The target is a DUF1801 domain-containing protein from Bacillaceae.

Target sequence: MRLEAESPEEYVDKLPADWRRDQLLAVREKLLAHKAVKEEMEHGMLMYRIGMTRLFHVSVQKAYVSVYAGCIAKVDPEKKLLQDFSVGKSCIRIGRSIQLDETGLPQFIAAAVAKARRGEDVGC

Starting nanobody, numbered sequentially along the chain: QVQLQESGGGLVQAGGSLRLSCVASGRTSGEYVDVWFRQAPGKERKFVAAILDGIISYAESVKGRFTISRDNAKNTVHLQMNSLKPEDTAVYYCHSLDIDESRYYWGKGTQVTVSS

Predicted complex (target, then binder):
């Protein structure tokens, strides 16, 4: 769901108050736990970067929360950290019932941040 | 070259405890995600627990019963398994992801068998 919002706070405020908002906020918390990460709006989504390197885009969809993570294989080559998710080349789909702390997603995020802090490109 | 060796598996009665260890050798300076997976007969390998620095995750099926920890001085990752159930019967694999090189390593596995 792409929303007209000029700030991350406005985007979150405009979200429907359902499980997708809750999951988006949970992902946001994991991302913002890293002090080097900056949050902005880009292309109607929440965007997360370190310096000039874009790492993630996050948005609510009809059936899931989307996390666009660049080239996932550069961080998790066998997608073993992301085993519990529906995963494409660059998109992680977060469903209703998943608890993020019960998966490898926190470690995937931290690994991506670590690569970006060292100046490594995680995009395709 | 990184090599991983698991130990501590065995046969135990339901309700018992085991402590698995995974010793890593050949690590370079850098950051690693250390993970335990398990594979029951005829099933796929399933995520059990992961640790990167202070960031720890546990699969729902083991949360509250298993504890992952890391001893950096000994390059060893532990999995303390309490309140074991027959459903925990599996080969347990140590897995390490080298963040810098985007390379992964697997141990050969250690068998855990929980009898009722």
């Amino acid at each position: 769901m792409r929303l007209e919002a000029e700030s991350p706070e406005e985007y979150v405020d405009k979200l429907p108050a359902d499980w997708r908002r809750d999951q988006l906020l949970a992902v946001r918390e994991k991302l913002l736990a890293h002090k080097a990460v900056k949050e902005e709006m880009e292309h109607g989504m929440l965007m997360y970067r370190i310096g000039m390197t874009r790492l993630f885009h996050v948005s609510v969809q009809k059936a899931y929360v989307s996390v666009y993570a660049g080239c996932i294989a550069k961080v998790d080559p066998e997608k073993k950290l992301l085993q519990d998710f529906s995963v494409g080349k660059s998109c992680i789909r977060i469903g209703r019932s998943i608890q993020l702390d019960e998966t490898g997603l926190p470690q995937f995020i931290a690994a991506a941040v670590a690569k970006a802090r060292r100046g490594e490109d995680v995009g395709c | 070259q990184v090599q991983l060796q698991e130990s501590g598996g065995g046969l135990v009665q339901a309700g018992g405890s085991l402590r698995l260890s995974c010793v890593a050798s050949g690590r370079t300076s850098g950051e690693y995600v250390d993970v335990w997976f398990r594979q029951a007969p005829g099933k796929e390998r399933k995520f059990v627990a992961a640790i990167l620095d202070g960031i720890i995750s546990y699969a729902e099926s083991v949360k509250g019963r298993f504890t992952i920890s890391r001893d950096n001085a000994k390059n060893t990752v532990h999995l303390q398994m309490n309140s074991l159930k027959p459903e925990d019967t599996a080969v347990y694999y140590c897995h390490s992801l080298d963040i810098d090189e985007s390379r992964y390593y697997w141990g050969k596995g250690t068998q855990v068998t929980v009898s009722s």

All structures and binding effects here are model predictions, not experimental findings.

In the first trial, predicted binding by the I55F+A59I variant trails far behind the starting design. In CDR2, Ile55 rests against the target's Pro106 and makes a backbone hydrogen bond to Gln107, while Ala59 only grazes its Glu102. Both replacements add bulk, so crowding is plausible, but the variant has no reliable placement from which to judge.

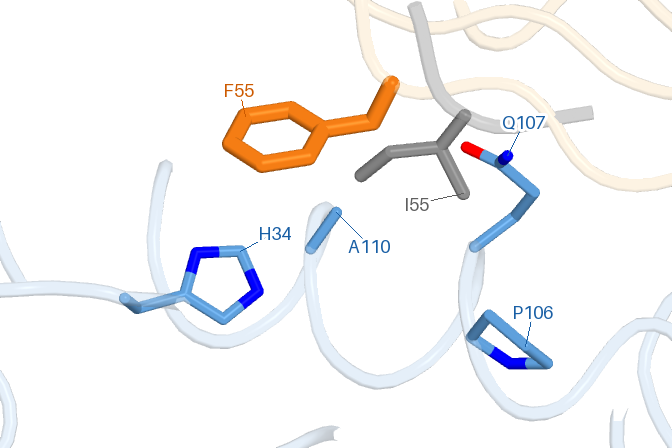
I55F near the target's Pro106 and Gln107, with the old side chain gray, the new one orange and target residues blue. Dashes in these pictures mark polar contacts in a single prediction; a bond that most other predictions lack is treated as absent in the text.

Applied to the starting design, V33L+S57R is predicted to disfavor binding strongly, leaving the complex uncertain. Val33 in CDR1 lies against the target's Gln107. Ser57 in CDR2 hydrogen-bonds to that same glutamine and to the backbone of the target's Asp101 and Thr103. A long arginine probably cannot reproduce these short-range bonds, though the larger leucine may also contribute.

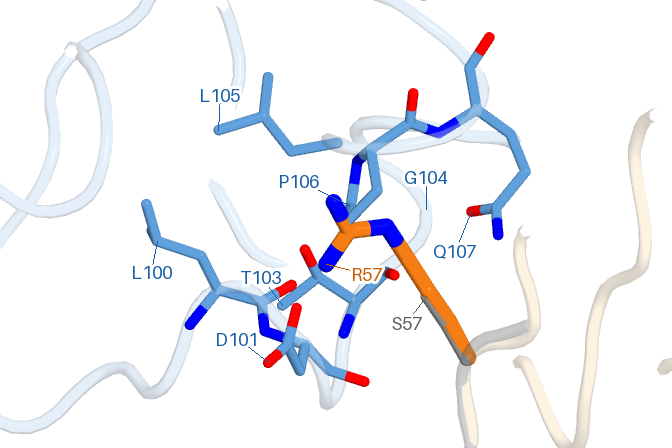
S57R, overlaid on the earlier pose, near the target's Asp101, Thr103 and Gln107.

With L97F+Y104D in CDR3, modelled target engagement falls sharply, and no dependable pose emerges. Leu97 only brushes the target's Val75, Pro77 and Leu81, while Tyr104 covers Pro77 and Glu78 and hydrogen-bonds to the latter. Aspartate would remove that cover and bring a negative charge toward a glutamate.

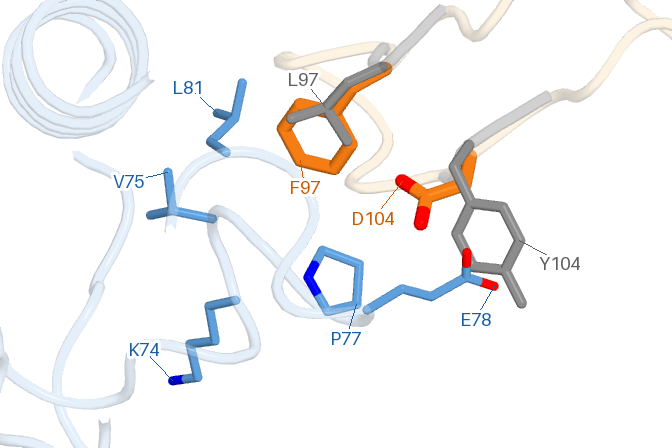
L97F+Y104D near the target's Val75, Pro77, Glu78 and Leu81.

Against the target, Y58A+L97M is expected to perform much worse than the starting design, with no convincing placement. The binder's Tyr58 lies only loosely beside the target's Asp101 and Glu102, and Leu97 is similarly peripheral, so the contacts do not explain the loss.

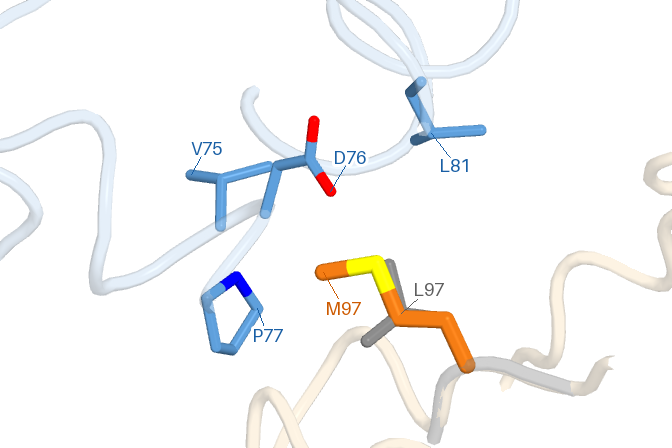
L97M, overlaid on the earlier pose, near the target's Val75, Pro77 and Leu81.

The I56V+I99V binder is predicted to bind far more strongly and becomes the working design. Each replacement removes one carbon. Val56 in CDR2 remains marginal, and Val99 in CDR3 keeps isoleucine's packing on the target's Ala111 and Lys115, along with the backbone hydrogen bond to Lys115. Elsewhere, the binder's Leu52 gains contact with Gln107 and Ala111, and its Tyr58 forms a backbone-to-backbone hydrogen bond with Asp101, although Ile55 leaves Pro106. The trimming may let the loops settle more closely.

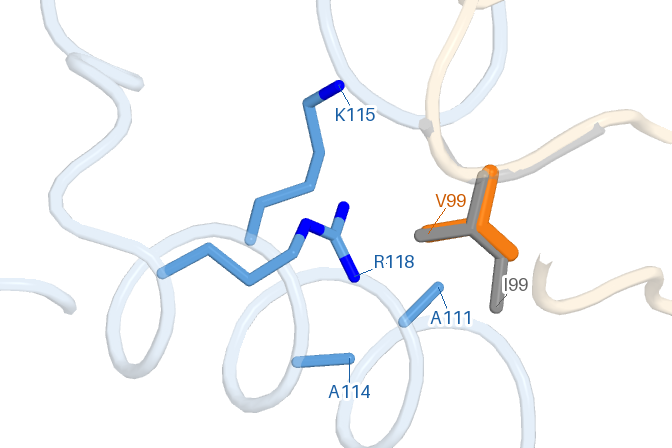
I99V beside the target's Ala111, Ala114, Lys115 and Arg118.

Modelled binding by I55F+S57D falls well short of the working design, and its position on the target is unresolved. Ile55 and Ser57 both hydrogen-bond to the target's Gln107, and Ser57 also to the Thr103 backbone. Aspartate would put a charge near the target's acidic Asp101 and Glu102, but I55F has now appeared in two large losses and is also suspect.

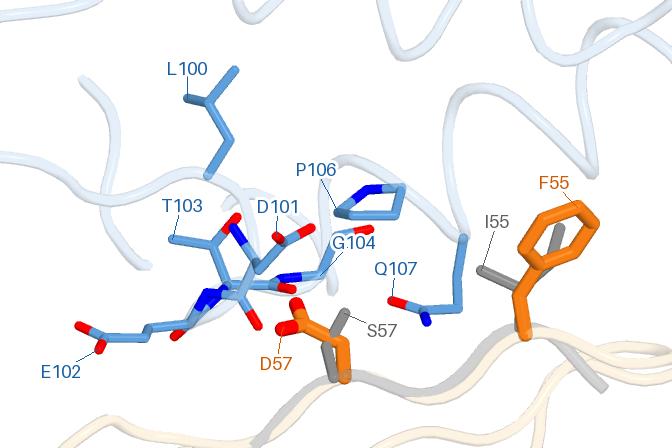
I55F+S57D, overlaid on the earlier pose, near the target's Asp101, Thr103, Pro106 and Gln107.

Applied to the working design, I51Y+S57N heavily disfavors predicted binding and gives no credible pose. Ile51 in CDR2 hardly reaches the target's Gln107, so a tyrosine there might disturb the loop itself. Asparagine can form hydrogen bonds, but may be too long to take serine's place.

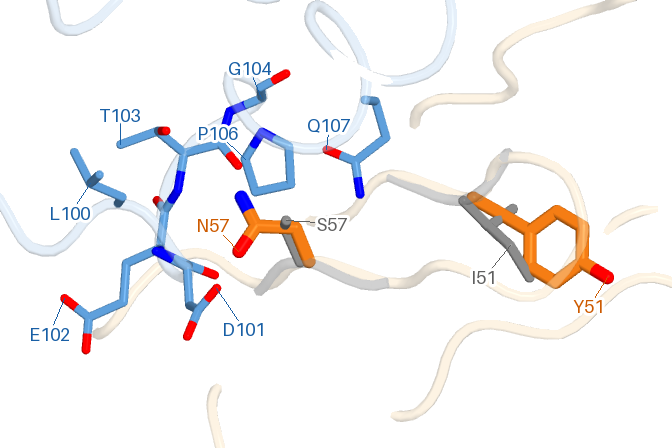
I51Y+S57N, overlaid on the earlier pose, near the target's Thr103 and Gln107.

Under Y58I+S102D, computed engagement is greatly reduced. Ile58 retains the backbone bond to the target's Asp101. In CDR3, Ser102 hydrogen-bonds to the target's Lys115 and Lys74 backbone, whereas aspartate forms a salt bridge with Lys115, drops the Lys74 bond and sits near the target's Glu120. The lost bond and the charge repulsion may outweigh the new ion pair.

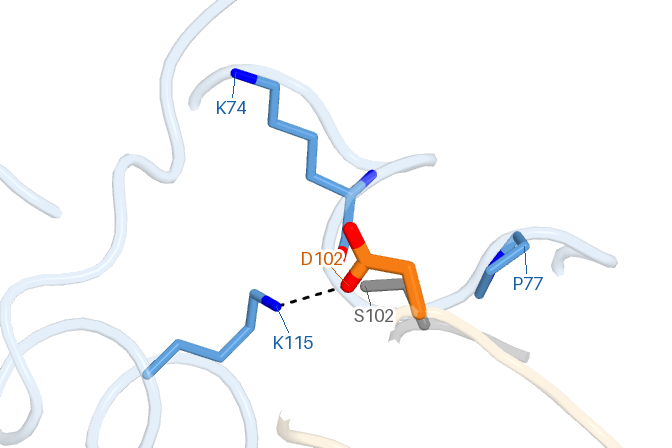
S102D among the target's Lys74, Pro77 and Lys115.

The V99D+Y104N variant performs far worse than the working design in the model, which cannot place it with confidence. Val99 packs against the target's Ala111 and Lys115, and Tyr104 against its Pro77 and Glu78. Both replacements offer small polar groups to surfaces that probably prefer hydrocarbon, including the long stem of the lysine.

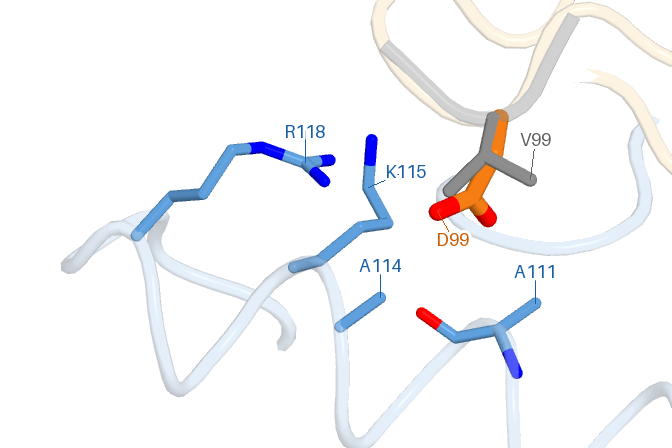
V99D, overlaid on the earlier pose, near the target's Ala111 and Lys115.

The L52F+S57G binder is expected to bind much more weakly, with no trustworthy pose. Leu52 in CDR2 lies across the target's Gln107, Ala110 and Ala111, where phenylalanine would need more room. Glycine removes the Ser57 hydroxyl and may loosen the loop. This trial alone cannot separate the two effects.

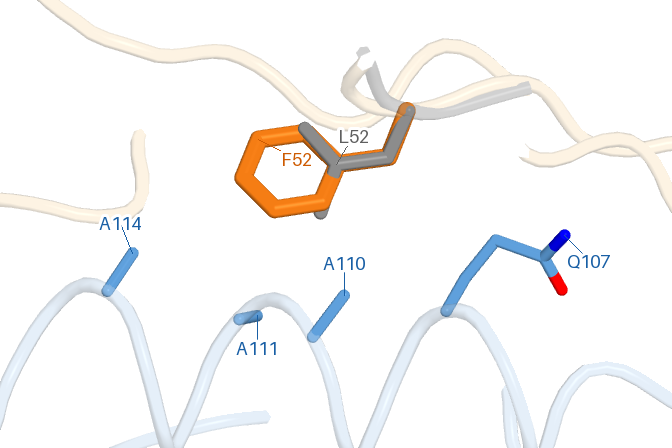
L52F beside the target's Gln107, Ala110 and Ala111.

Predicted binding by H95L+S102D lags far behind the working design. At the base of CDR3, leucine packs on the target's Lys80, which His95 only skims, but the binder's Trp106 loses its hydrogen bond to Glu78. Asp102 touches the target's Lys74 and pairs with Lys115, again without serine's bond to the Lys74 backbone. Two losses with this aspartate suggest that the salt bridge is a poor trade.

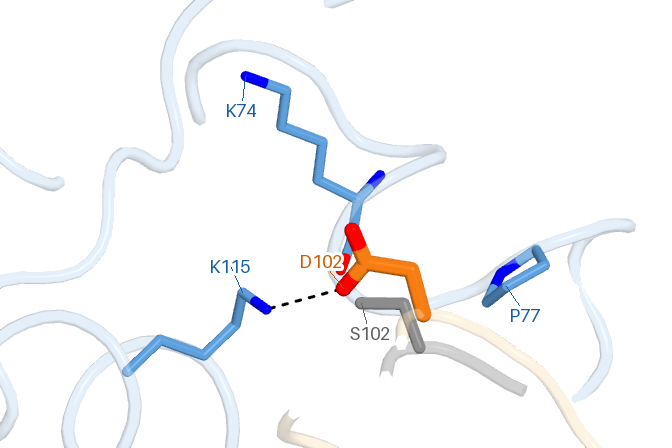
S102D near the target's Lys74, Pro77 and Lys115.

Introducing S57I+Y58N is predicted to disfavor binding markedly, and the pose becomes doubtful. Isoleucine has no hydroxyl to offer the target's Thr103 backbone or Gln107, and changing both neighbors could also unsettle the backbone bond from position 58 to the target's Asp101.

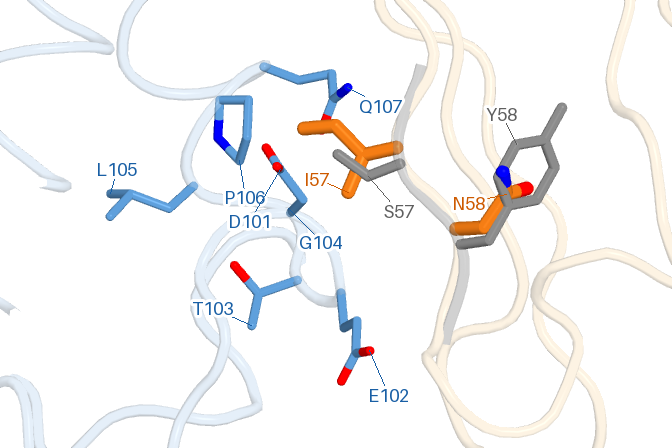
S57I+Y58N, overlaid on the earlier pose, near the target's Asp101, Thr103 and Gln107.

With E101R+S102T, modelled engagement improves, and both replacements enter the working design. Neither glutamate nor arginine at CDR3 position 101 makes a steady contact. Thr102 keeps the hydrogen bond to the target's Lys115 and exchanges the Lys74 backbone bond for packing on Lys74 and Pro77. That bond is therefore dispensable, which makes charge the likelier problem with aspartate. The binder's Leu97 and Trp106 also gain packing on Asp76 and Glu78, respectively. Threonine's extra methyl may help, though the charge reversal could contribute from a distance.

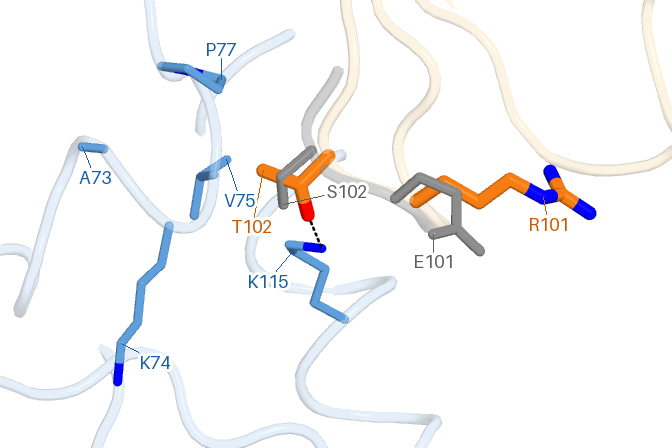
E101R+S102T near the target's Lys74, Pro77 and Lys115.

Against the target, L52F+Y104V is predicted to perform better, and this pair is also carried forward. Phe52 covers the target's Gln107, Ala110 and Ala111 as leucine does, with a broader face that may suit the small alanines. Val104 maintains the packing on Pro77 and Glu78, so a ring is unnecessary there. The binder's Ser57 bonds to the Asp101 backbone again, while Trp106 gives up its packing on Glu78. Since phenylalanine fits here, the earlier L52F+S57G loss more likely reflects the glycine.

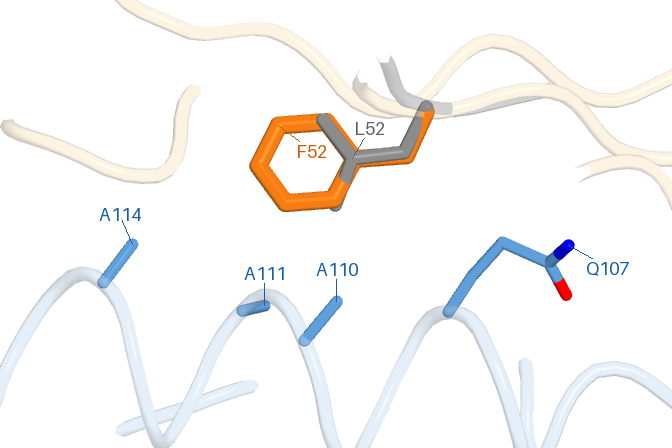
L52F against the target's Gln107, Ala110, Ala111 and Ala114.

The F52Y+L97A binder is computed to bind far more weakly and has no well-defined pose. Tyrosine adds a hydroxyl that might lack a partner beside the target's Ala110 and Ala111, while alanine would probably fall short of Asp76, which Leu97 contacts. Either could be responsible.

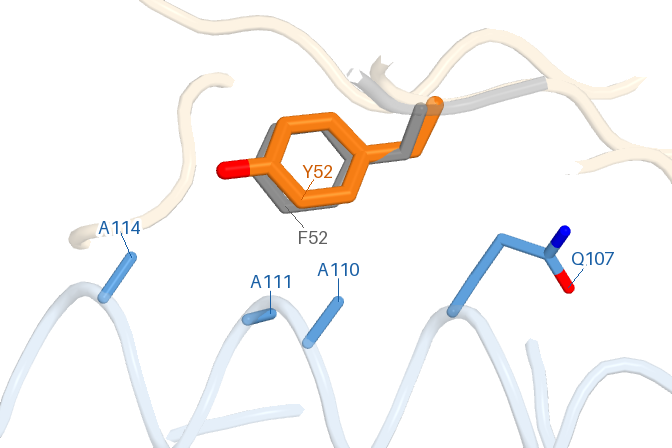
F52Y near the target's Gln107, Ala110 and Ala111.

Predicted binding by Y58R+V104I resembles that of the working design, which stays unchanged. Arg58 preserves the backbone bond to the target's Asp101, and Ile104 covers Pro77 and Glu78 as valine does. The unchanged contacts suggest some freedom at both positions.

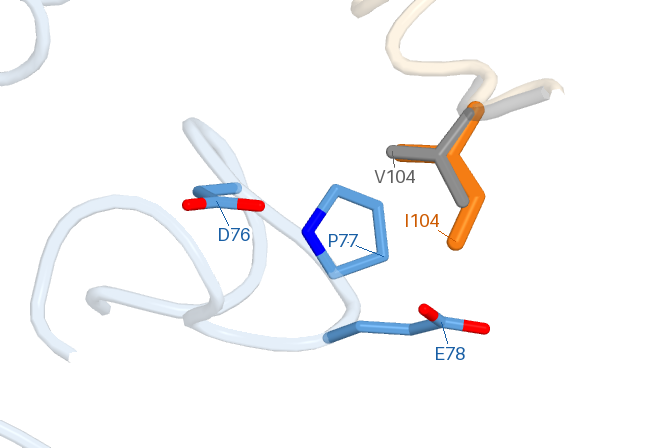
V104I beside the target's Asp76, Pro77 and Glu78.

The best design overall carries L52F+I56V+I99V+E101R+S102T+Y104V. It is predicted to bind far better than the starting design, through a confidently modelled interface.

Final sequence: QVQLQESGGGLVQAGGSLRLSCVASGRTSGEYVDVWFRQAPGKERKFVAAIFDGIVSYAESVKGRFTISRDNAKNTVHLQMNSLKPEDTAVYYCHSLDVDRTRVYWGKGTQVTVSS

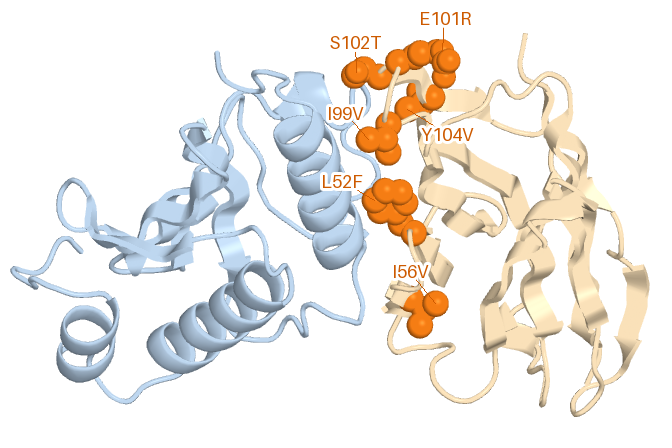
The final complex, with the target pale blue, the binder pale orange and side chains that differ from the start as orange spheres.

The predictions favor a binder that covers the target's helix from Gln107 to Lys115 with nonpolar side chains: Val33 and Ala50 on Gln107, phenylalanine at 52 over Ala110 and Ala111, and valine at 99 on Ala111 and Lys115. Beside this patch, they favor a small hydroxyl at binder position 57, bonding to Gln107 and the target's 101–103 backbone. CDR3 does well with threonine at 102 by the target's Lys74 and Lys115, valine or isoleucine at 104 on Pro77 and Glu78, and leucine at 97 by Asp76.

Untested binder residues complete the modelled interface. Asp100 pairs with the target's Arg118, Lys63 with its Asp101 and Glu102, and the aromatic framework residues Phe37, Phe47 and Trp106 cover its Lys80, Thr103 and Gly104.

The predictions discourage replacing the binder's Ser57 or Leu97, or placing phenylalanine at 55, aspartate at 99 or 102, or small polar residues at 104. Because every trial pairs two replacements, these single-position preferences remain inferences.